Fitting an antibody to a Corynebacterium carrier domain

A phenylalanine on a helix, ringed by side chains from both antibody chains, sits at the centre of this binding site. It belongs to the target, a carrier domain-containing protein from Corynebacterium. All structures and binding effects here are computed rather than measured, and may be mistaken.

The target sequence: MSLSPVELRADVAALLGVSVEALDDAAPLTDQGLDSMRLITLIEQWRAKGTEVDFFTISSLPCLRDWESYVCGEGSI

The starting antibody Fv: VH: QVQLQESGPGLVKPSQTLSLTCTVSAYSISDKFALNWIRQHPGKGLEWIGYIADDGFTQYNPSLKSRVTISRDTSKNQFSLKLSSVTAADTAVYYCARITLGAGFSSWGQGTTLTVSS VL: DIQMTQSPSSLSASVGDRVTITCRASQNILIVLAWYQQKPGKVPKPLIYSASNLQSGVPSRFSGSGSGTDFTLTISSLQPEDVATYFCHQYYGNPWTFGAGTKLELK

Computed backbone of the complex, before any changes:
């Protein structure tokens, strides 16, 4: 199962407690409130929905633009 | 610091099942991690075999998936690799290596040599 | 599978030289690439993760750059202890794969 860009952005915004419009695609997600616990929570939520995202791959990607390429693009598993 | 130590039989005959163990010490409980098995063939490069994460989730190299099982014994801080139906092509140094979120493969064991010989 | 092509396969350089080793992925892997140093009979030592992040304890003369398909490991001033084989490694797509290595020797 793949995640749409709209779903990805909504899930990230909800996790961080901000509106989708407040997300900065190019800035580090750690500057926007992402930490390791939130990352784990998010990936486990996606896993429960049948979206397979590798924890170790995505944790190496700093910004939402890269996450979209990996999760929604050719790199998703 | 996290330390990893591989152990195994050293020599295995063709068609048998290889069984290796990785023992993990000085464990950090705060990290999401996976224990990987990686092998290095004589005079050649490295091949990723697969991993098992701290929660039991596994991922395997598709080329080996039908023959490989990676498991953990949570009571002993031990992780194992079983590779069935071995041939001479499975002769290699086998490493265990720990990947953590955001830090890559920072901890590797010393490696254990496995020879498949008739 | 994502193929990782390293070049050159070997090189010789003098102490103090700037050394550049390249790695090309067969498809876009963003920045999800690591570099390792391996000396004969030793375990691979991690150098770089996420294309450009230096692992703890690695000398600052090592640096990594690149994104997408083309990646570079640079040693700004070669030291005698840097004689080794260097591997790149993608952990973007299953299976995770390594380059064949670049053997670095002293002149």
């Amino acid at each position: 199962m793949s995640l749409s860009p709209v779903e990805l952005r909504a899930d990230v915004a909800a996790l961080l407690g901000v509106s989708v419009e407040a997300l900065d695609d190019a800035a580090p997600l750690t500057d926007q409130g992402l930490d390791s616990m939130r990352l784990i929570t998010l990936i486990e939520q996606w896993r429960a929905k049948g979206t397979e995202v590798d924890f170790f791959t995505i944790s190496s990607l700093p910004c939402l633009r890269d996450w979209e390429s990996y999760v929604c693009g050719e790199g998703s598993i | 610091q996290v330390q990893l130590q591989e152990s195994g039989p050293g020599l295995v005959k063709p068609s048998q099942t290889l069984s290796l163990t990785c023992t993990v010490s000085a464990y950090s409980i705060s990290d999401k991690f996976a224990l990987n098995w990686i092998r290095q063939h004589p005079g050649k490069g490295l091949e990723w075999i697969g991993y098992i994460a701290d929660d039991g989730f596994t991922q395997y190299n598709p080329s080996l998936k039908s023959r490989v099982t990676i498991s953990r014994d949570t009571s002993k801080n031990q992780f194992s690799l079983k590779l069935s139906s071995v041939t001479a092509a499975d002769t290699a140094v086998y490493y265990c290596a720990r990947i953590t979120l955001g830090a890559g493969f920072s901890s590797w064991g010393q490696g254990t040599t496995l020879t498949v010989s008739s | 599978d994502i193929q990782m092509t390293q070049s050159p396969s070997s090189l010789s350089a003098s102490v103090g030289d700037r050394v550049t080793i390249t790695c090309r992925a067969s498809q876009n892997i963003l920045i999800v690439l690591a570099w390792y140093q391996q000396k004969p009979g030793k375990v691979p030592k991690p150098l770089i993760y996420s294309a450009s992040n230096l692992q703890s304890g690695v000398p600052s003369r090592f640096s990594g750059s690149g994104s997408g398909t083309d990646f570079t490991l640079t040693i700004s001033s070669l030291q005698p202890e840097d004689v080794a084989t260097y591997f790149c490694h993608q952990y973007y797509g299953n299976p995770w794969t390594f380059g064949a290595g670049t053997k670095l020797e002293l002149k």

Numbering runs sequentially along each chain, without an antibody scheme. Binder residues carry VH or VL, and all others are the target's. The central phenylalanine is F56, enclosed by VH A34, VH Y51, VH I99, VH L101 and VL W96. Nearby on the target lie hydrophobic I40 and F55 and charged R47, E52 and D54. Each round makes one or more swaps in the working design, the best so far.

Round 1 concerns VH K32→I, and predicted binding worsens. The lysine, in CDR-H1, lies against F55, whereas isoleucine finds no lasting contact. The shorter, branched side chain probably reaches the target less easily. New contacts elsewhere, including VH F33 against F55, do not make up the difference, and the lysine stays.

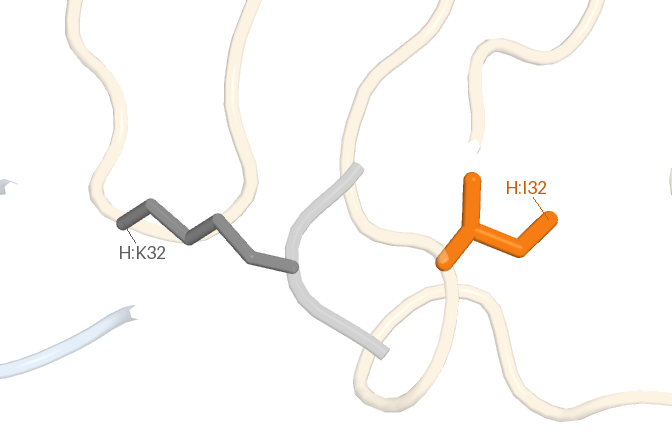
VH K32→I, with the old binder laid onto the new pose, the old side chain gray and the new orange; target residues, blue in close-ups, are too distant to draw here. Here and below, any dashes link polar atoms that lie close in one sampled model; the text follows the consensus of the predictions, so the two can differ.

In round 2, the VH L101→M variant beats the working design on predicted affinity. This CDR-H3 leucine touches I40, F55, F56 and S59. Methionine keeps F55 and S59 and trades the others for S36, while VL Y91 loses its hydrogen bond to S60. An unbranched, flexible chain may follow this surface more comfortably, though the contacts alone do not explain the gain. The swap is carried forward.

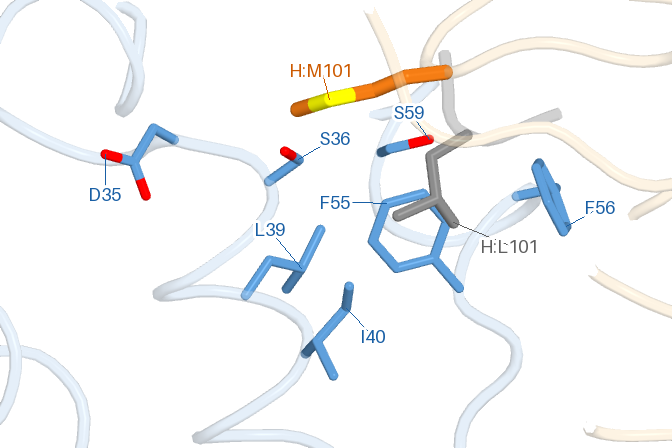
VH L101→M among target residues including S36, I40, F55, F56 and S59.

If VH F33→L/VH G102→P is made, as in round 3, the binder is expected to bind far worse. VH 33, in CDR-H1, only grazes F56 with either side chain, and the faint contact of VH 102, in CDR-H3, moves from S59 to S60. Such small shifts explain little. Proline may restrict a backbone that needs glycine's freedom, or the lost ring may have supported its own loop. Both swaps are dropped.

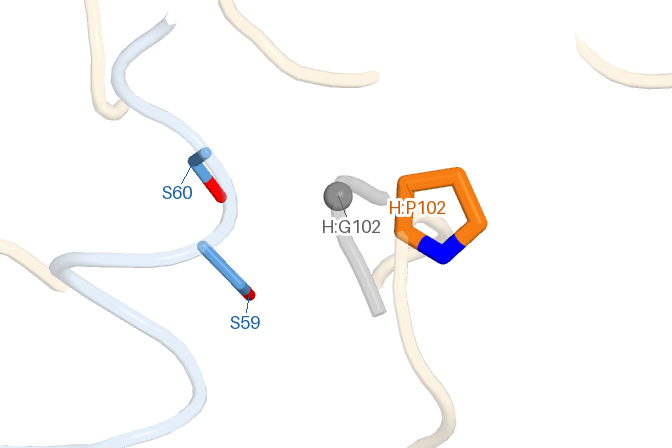
VH G102→P beside target S59 and S60.

In round 4's VH A34→I variant, the modelled hold on the target is far weaker. The CDR-H1 alanine sits directly against F56, and with isoleucine the complex cannot be placed reliably. A plausible reading is that a methyl group leaves room for the target's ring and a bulkier group crowds it out. Alanine stays.

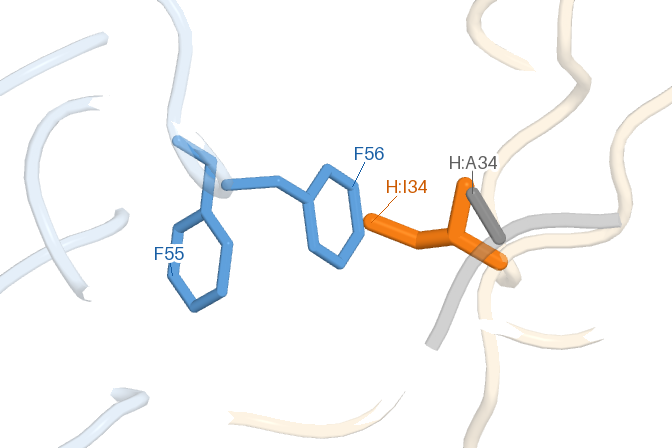
VH A34→I laid onto the earlier design's pose, with target F55 and F56.

Round 5 brings VL Y91→S/VL Y92→F, and predicted binding holds about level. Both sit in CDR-L3. Serine gives up the ring's contact with S60 but keeps the backbone hydrogen bond to T57, which needs no particular side chain. Phenylalanine still rests on Y70 and also reaches G75. With no clear gain, both tyrosines remain.

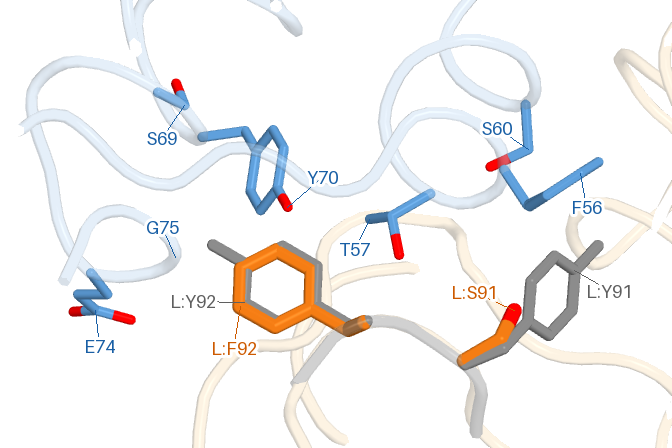
VL Y91→S/VL Y92→F with target residues including T57, S60, Y70 and G75.

Against the working design, round 6's VH I99→L/VL L30→F variant loses heavily on predicted affinity. Each position keeps its partners: F56 for VH 99 in CDR-H3, and L61, D66 and S69 for VL 30 in CDR-L1. The losses appear elsewhere, as VL V32 leaves T57 and VL W96 leaves F56. The new shapes may disturb their neighbours' fit, but either swap could be responsible, and neither is kept.

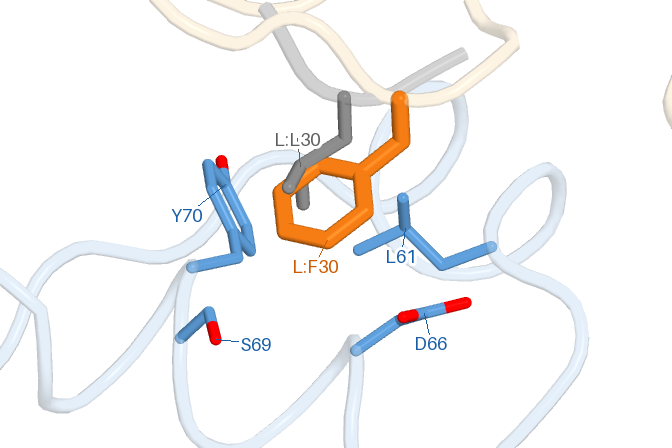
VL L30→F with target L61, D66, S69 and Y70.

If VH K32→F is made, as in round 7, the binder is predicted to bind better. The lysine at this stage touches I40 and F55. Phenylalanine covers both and adds F56, and the hydrogen bond from VL Y91 to S60 returns. A broad, uncharged ring probably suits this hydrophobic, aromatic patch better than a thin chain ending in a charge. It joins the working design.

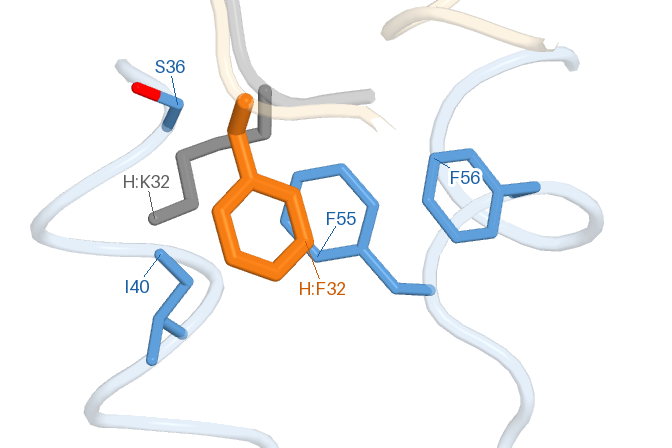
VH K32→F with target S36, I40, F55 and F56.

In round 8's VH F32→I/VH F57→Y variant, the computed hold is weaker. Isoleucine loses the ring's contacts with I40, F55 and F56. In CDR-H2, tyrosine still lies against R47, and its hydroxyl adds a hydrogen bond to E52. The uncovered hydrophobic patch is the likelier cost, although a paired change cannot establish that. The pair is set aside.

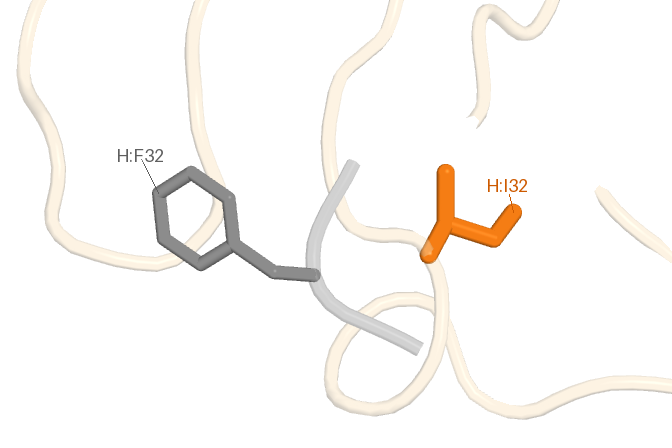
VH F32→I, with the old binder laid onto the new pose and no target residue near enough to draw.

Round 9 turns to VH Y51→V/VH F57→Y, and predicted binding worsens sharply. In the working design, VH Y51 of CDR-H2 hydrogen-bonds to D54 and presses against both D54 and F56, while VH F57 rests on R47. The variant yields no trustworthy pose. Valine has neither tyrosine's reach nor its hydroxyl, which makes it the natural suspect, though it is not tested alone. Neither swap is kept.

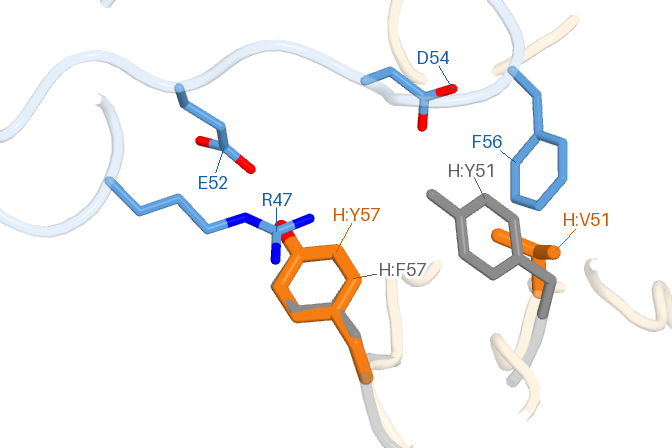
VH Y51→V/VH F57→Y laid onto the earlier design's pose, with target R47, E52, D54 and F56.

In round 10, VH F32→I alone falls far behind the working design on predicted affinity. Its contacts with I40, F55 and F56 vanish, as does the hydrogen bond from VL Y91 to S60. This isolates a swap from round 8 and suggests that being hydrophobic is not enough here: reach and shape matter too. Phenylalanine stays.

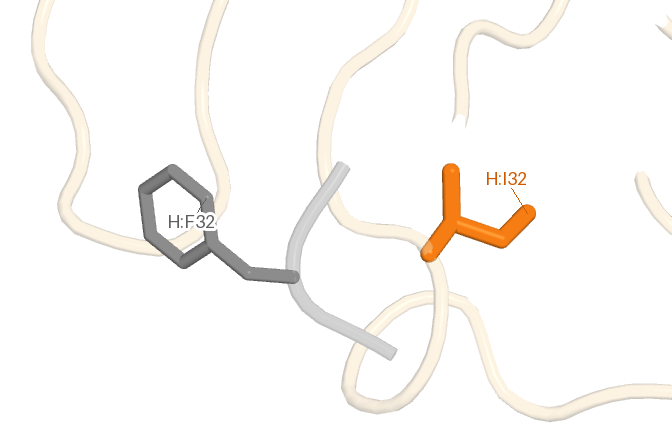
VH F32→I, with the old binder superimposed on the new pose and no target residue within drawing distance.

With VH F57→Y/VH Q59→K, in round 11, the binder is expected to bind better. Tyrosine keeps R47 and hydrogen-bonds to E52. The glutamine, also in CDR-H2, merely brushes E52, but lysine forms a salt bridge with D54. A hydroxyl and a positive charge both make chemical sense beside these acidic residues, and this round cannot divide the credit. Both are carried forward.

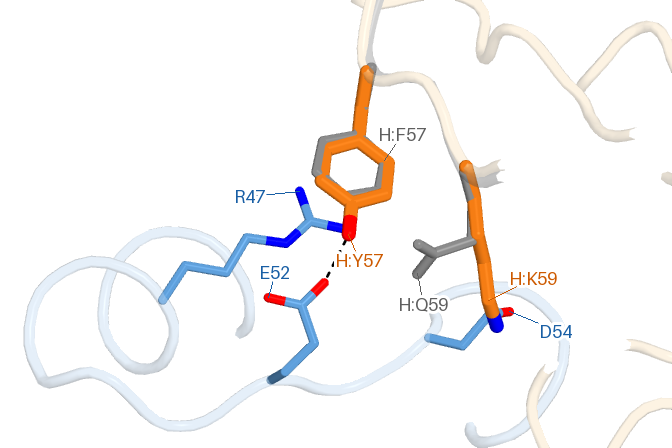
VH F57→Y/VH Q59→K with target R47, E52 and D54.

In round 12's VL Y91→N/VL Y92→F variant, the predicted hold is essentially unchanged. Asparagine loses tyrosine's packing and hydrogen bond with S60, keeps the backbone bond to T57 and adds a hydrogen bond to the backbone of F56. Phenylalanine meets Y70 and G75, and VL V32 picks up S60. These exchanges seem to cancel, and the working design stands.

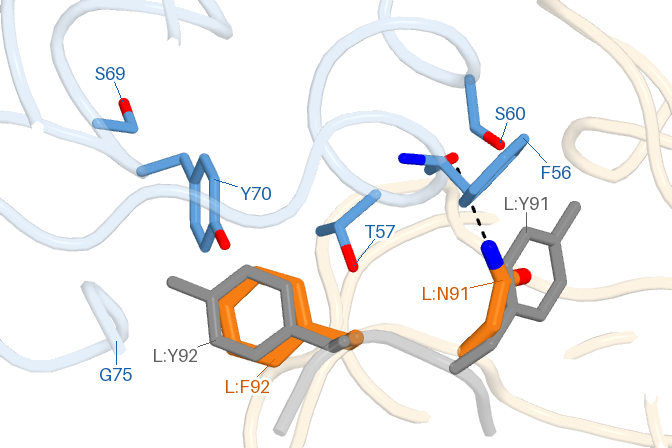
VL Y91→N/VL Y92→F with target residues including F56, T57, S60, Y70 and G75.

Round 13 concerns VH S30→H, and computed binding stays about the same. Neither serine nor histidine makes a persistent target contact from this CDR-H1 position, so the extra bulk presumably has nothing to act on. Serine remains.

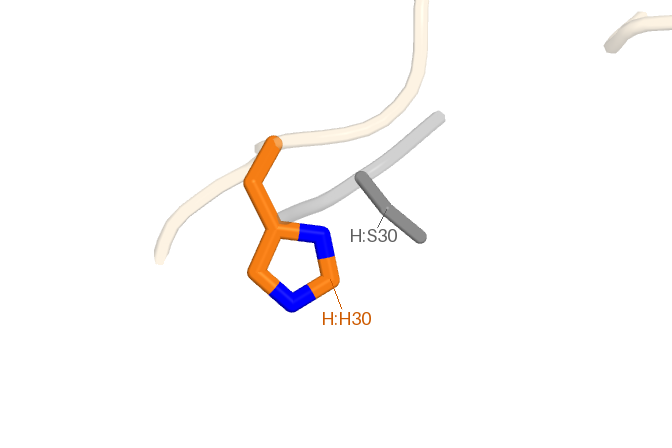
VH S30→H, with the old binder laid onto the new pose and no target residue close enough to show.

Against the working design, round 14's VH F32→I/VL N94→M variant loses on predicted affinity. This time isoleucine does reach S36, I40 and F55, but it misses F56. In CDR-L3, methionine skims D54 where asparagine has no stable contact. Meanwhile VH K59 loses its salt bridge, VH M101 its contact with D35, and VL Y91 its hydrogen bond to S60. Even when it touches the target, isoleucine seems a poor substitute for the ring, though the new methionine may share the blame. Both are dropped.

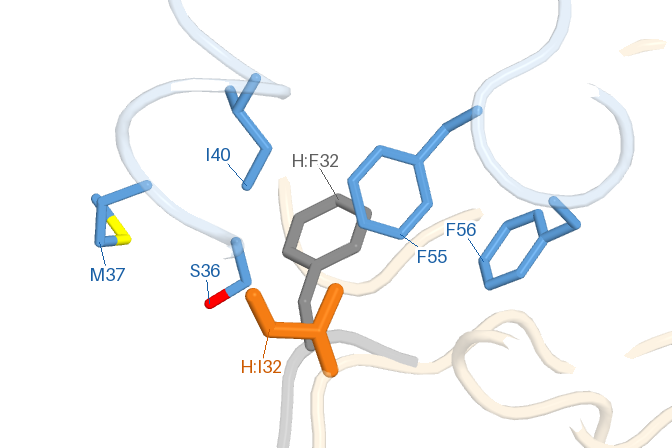
VH F32→I with target S36, M37, I40, F55 and F56.

If VH K59→R is made, as in round 15, the binder is predicted to bind about equally well. Arginine preserves the salt bridge and also lies against D54, while VL Y91 loses its hydrogen bond to S60. The positive charge appears to matter more than which side chain carries it. Lysine is retained.

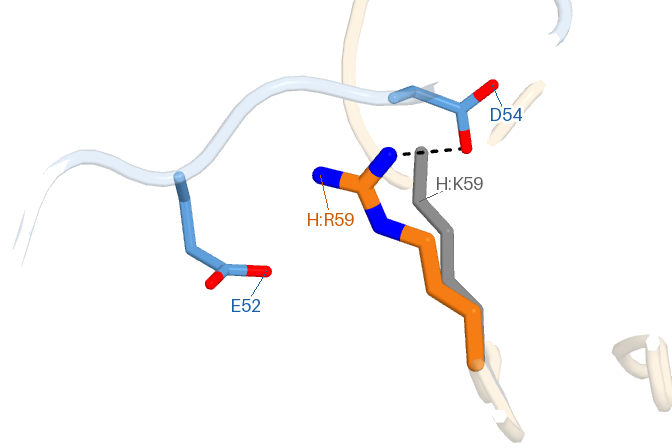
VH K59→R with target E52 and D54.

In round 16's VH Y57→F variant, the modelled hold is much the same. Removing the hydroxyl removes the hydrogen bond to E52, but the ring stays against R47. That bond evidently adds little, perhaps because water serves E52 just as well, which points to VH K59 as the main source of round 11's gain. Tyrosine stays.

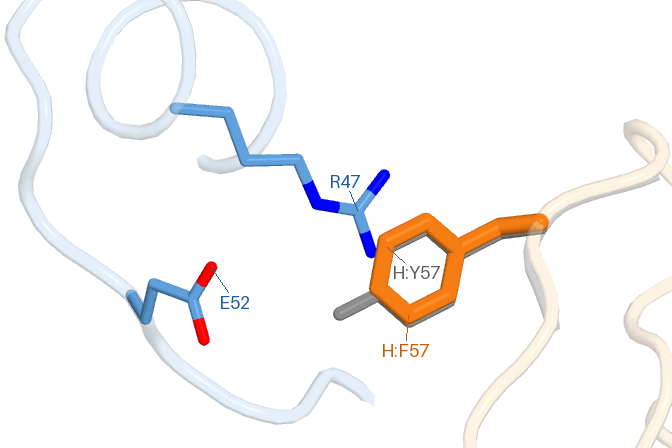
VH Y57→F with target R47 and E52.

Round 17 takes VL Y92→F alone, and predicted binding holds roughly steady. Either ring rests on Y70, so the hydroxyl looks dispensable, in keeping with rounds 5 and 12. The swap is not adopted.

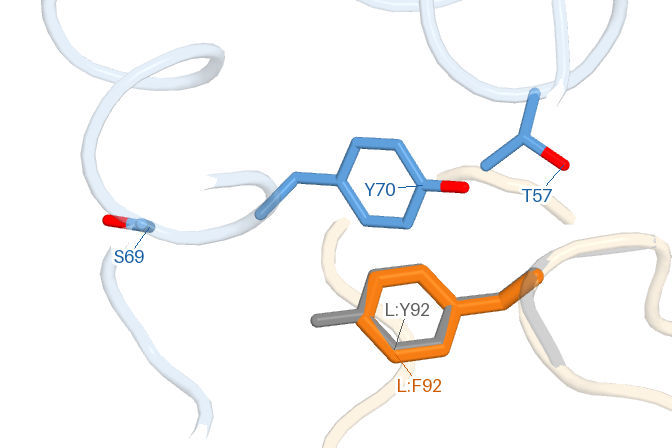
VL Y92→F with target T57, S69 and Y70.

The best design overall is the one from round 11, carrying VH K32→F/VH F57→Y/VH Q59→K/VH L101→M with VL unchanged. It is predicted to bind far better than the start, and its interface is modelled with confidence.

Its sequence: VH: QVQLQESGPGLVKPSQTLSLTCTVSAYSISDFFALNWIRQHPGKGLEWIGYIADDGYTKYNPSLKSRVTISRDTSKNQFSLKLSSVTAADTAVYYCARITMGAGFSSWGQGTTLTVSS VL: DIQMTQSPSSLSASVGDRVTITCRASQNILIVLAWYQQKPGKVPKPLIYSASNLQSGVPSRFSGSGSGTDFTLTISSLQPEDVATYFCHQYYGNPWTFGAGTKLELK

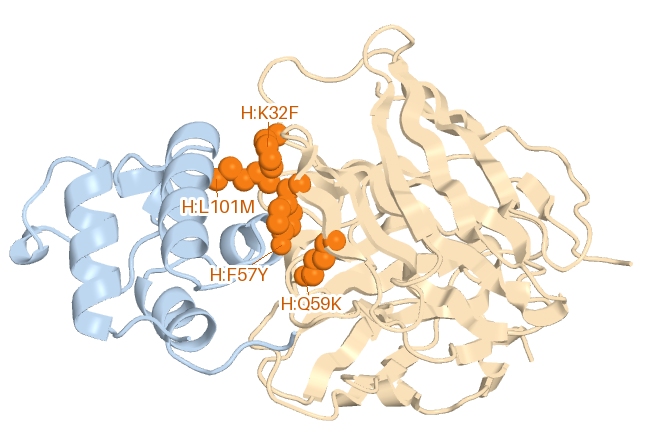
The whole final complex, with the target pale blue, the binder pale orange and the side chains that differ from the start as orange spheres.

The predictions favor a close hydrophobic fit around target F55 and F56. That means phenylalanine at VH 32, reaching across to I40, flexible methionine at VH 101 and small alanine at VH 34, with VH Y51, VH I99 and VL W96 completing the enclosure. At the charged edge, they favor lysine or arginine at VH 59 for D54, and accept either phenylalanine or tyrosine at VH 57 against R47. VL 91 appears tolerant, with every tested variant keeping the backbone bond to T57, and VL 92 can offer either ring to Y70.

The same predictions argue against isoleucine at VH 32 or VH 34. They also counsel caution with valine at VH 51, proline at VH 102, leucine at VH 33 or VH 99, and phenylalanine at VL 30, although each of these fares badly as half of a pair and is untested alone.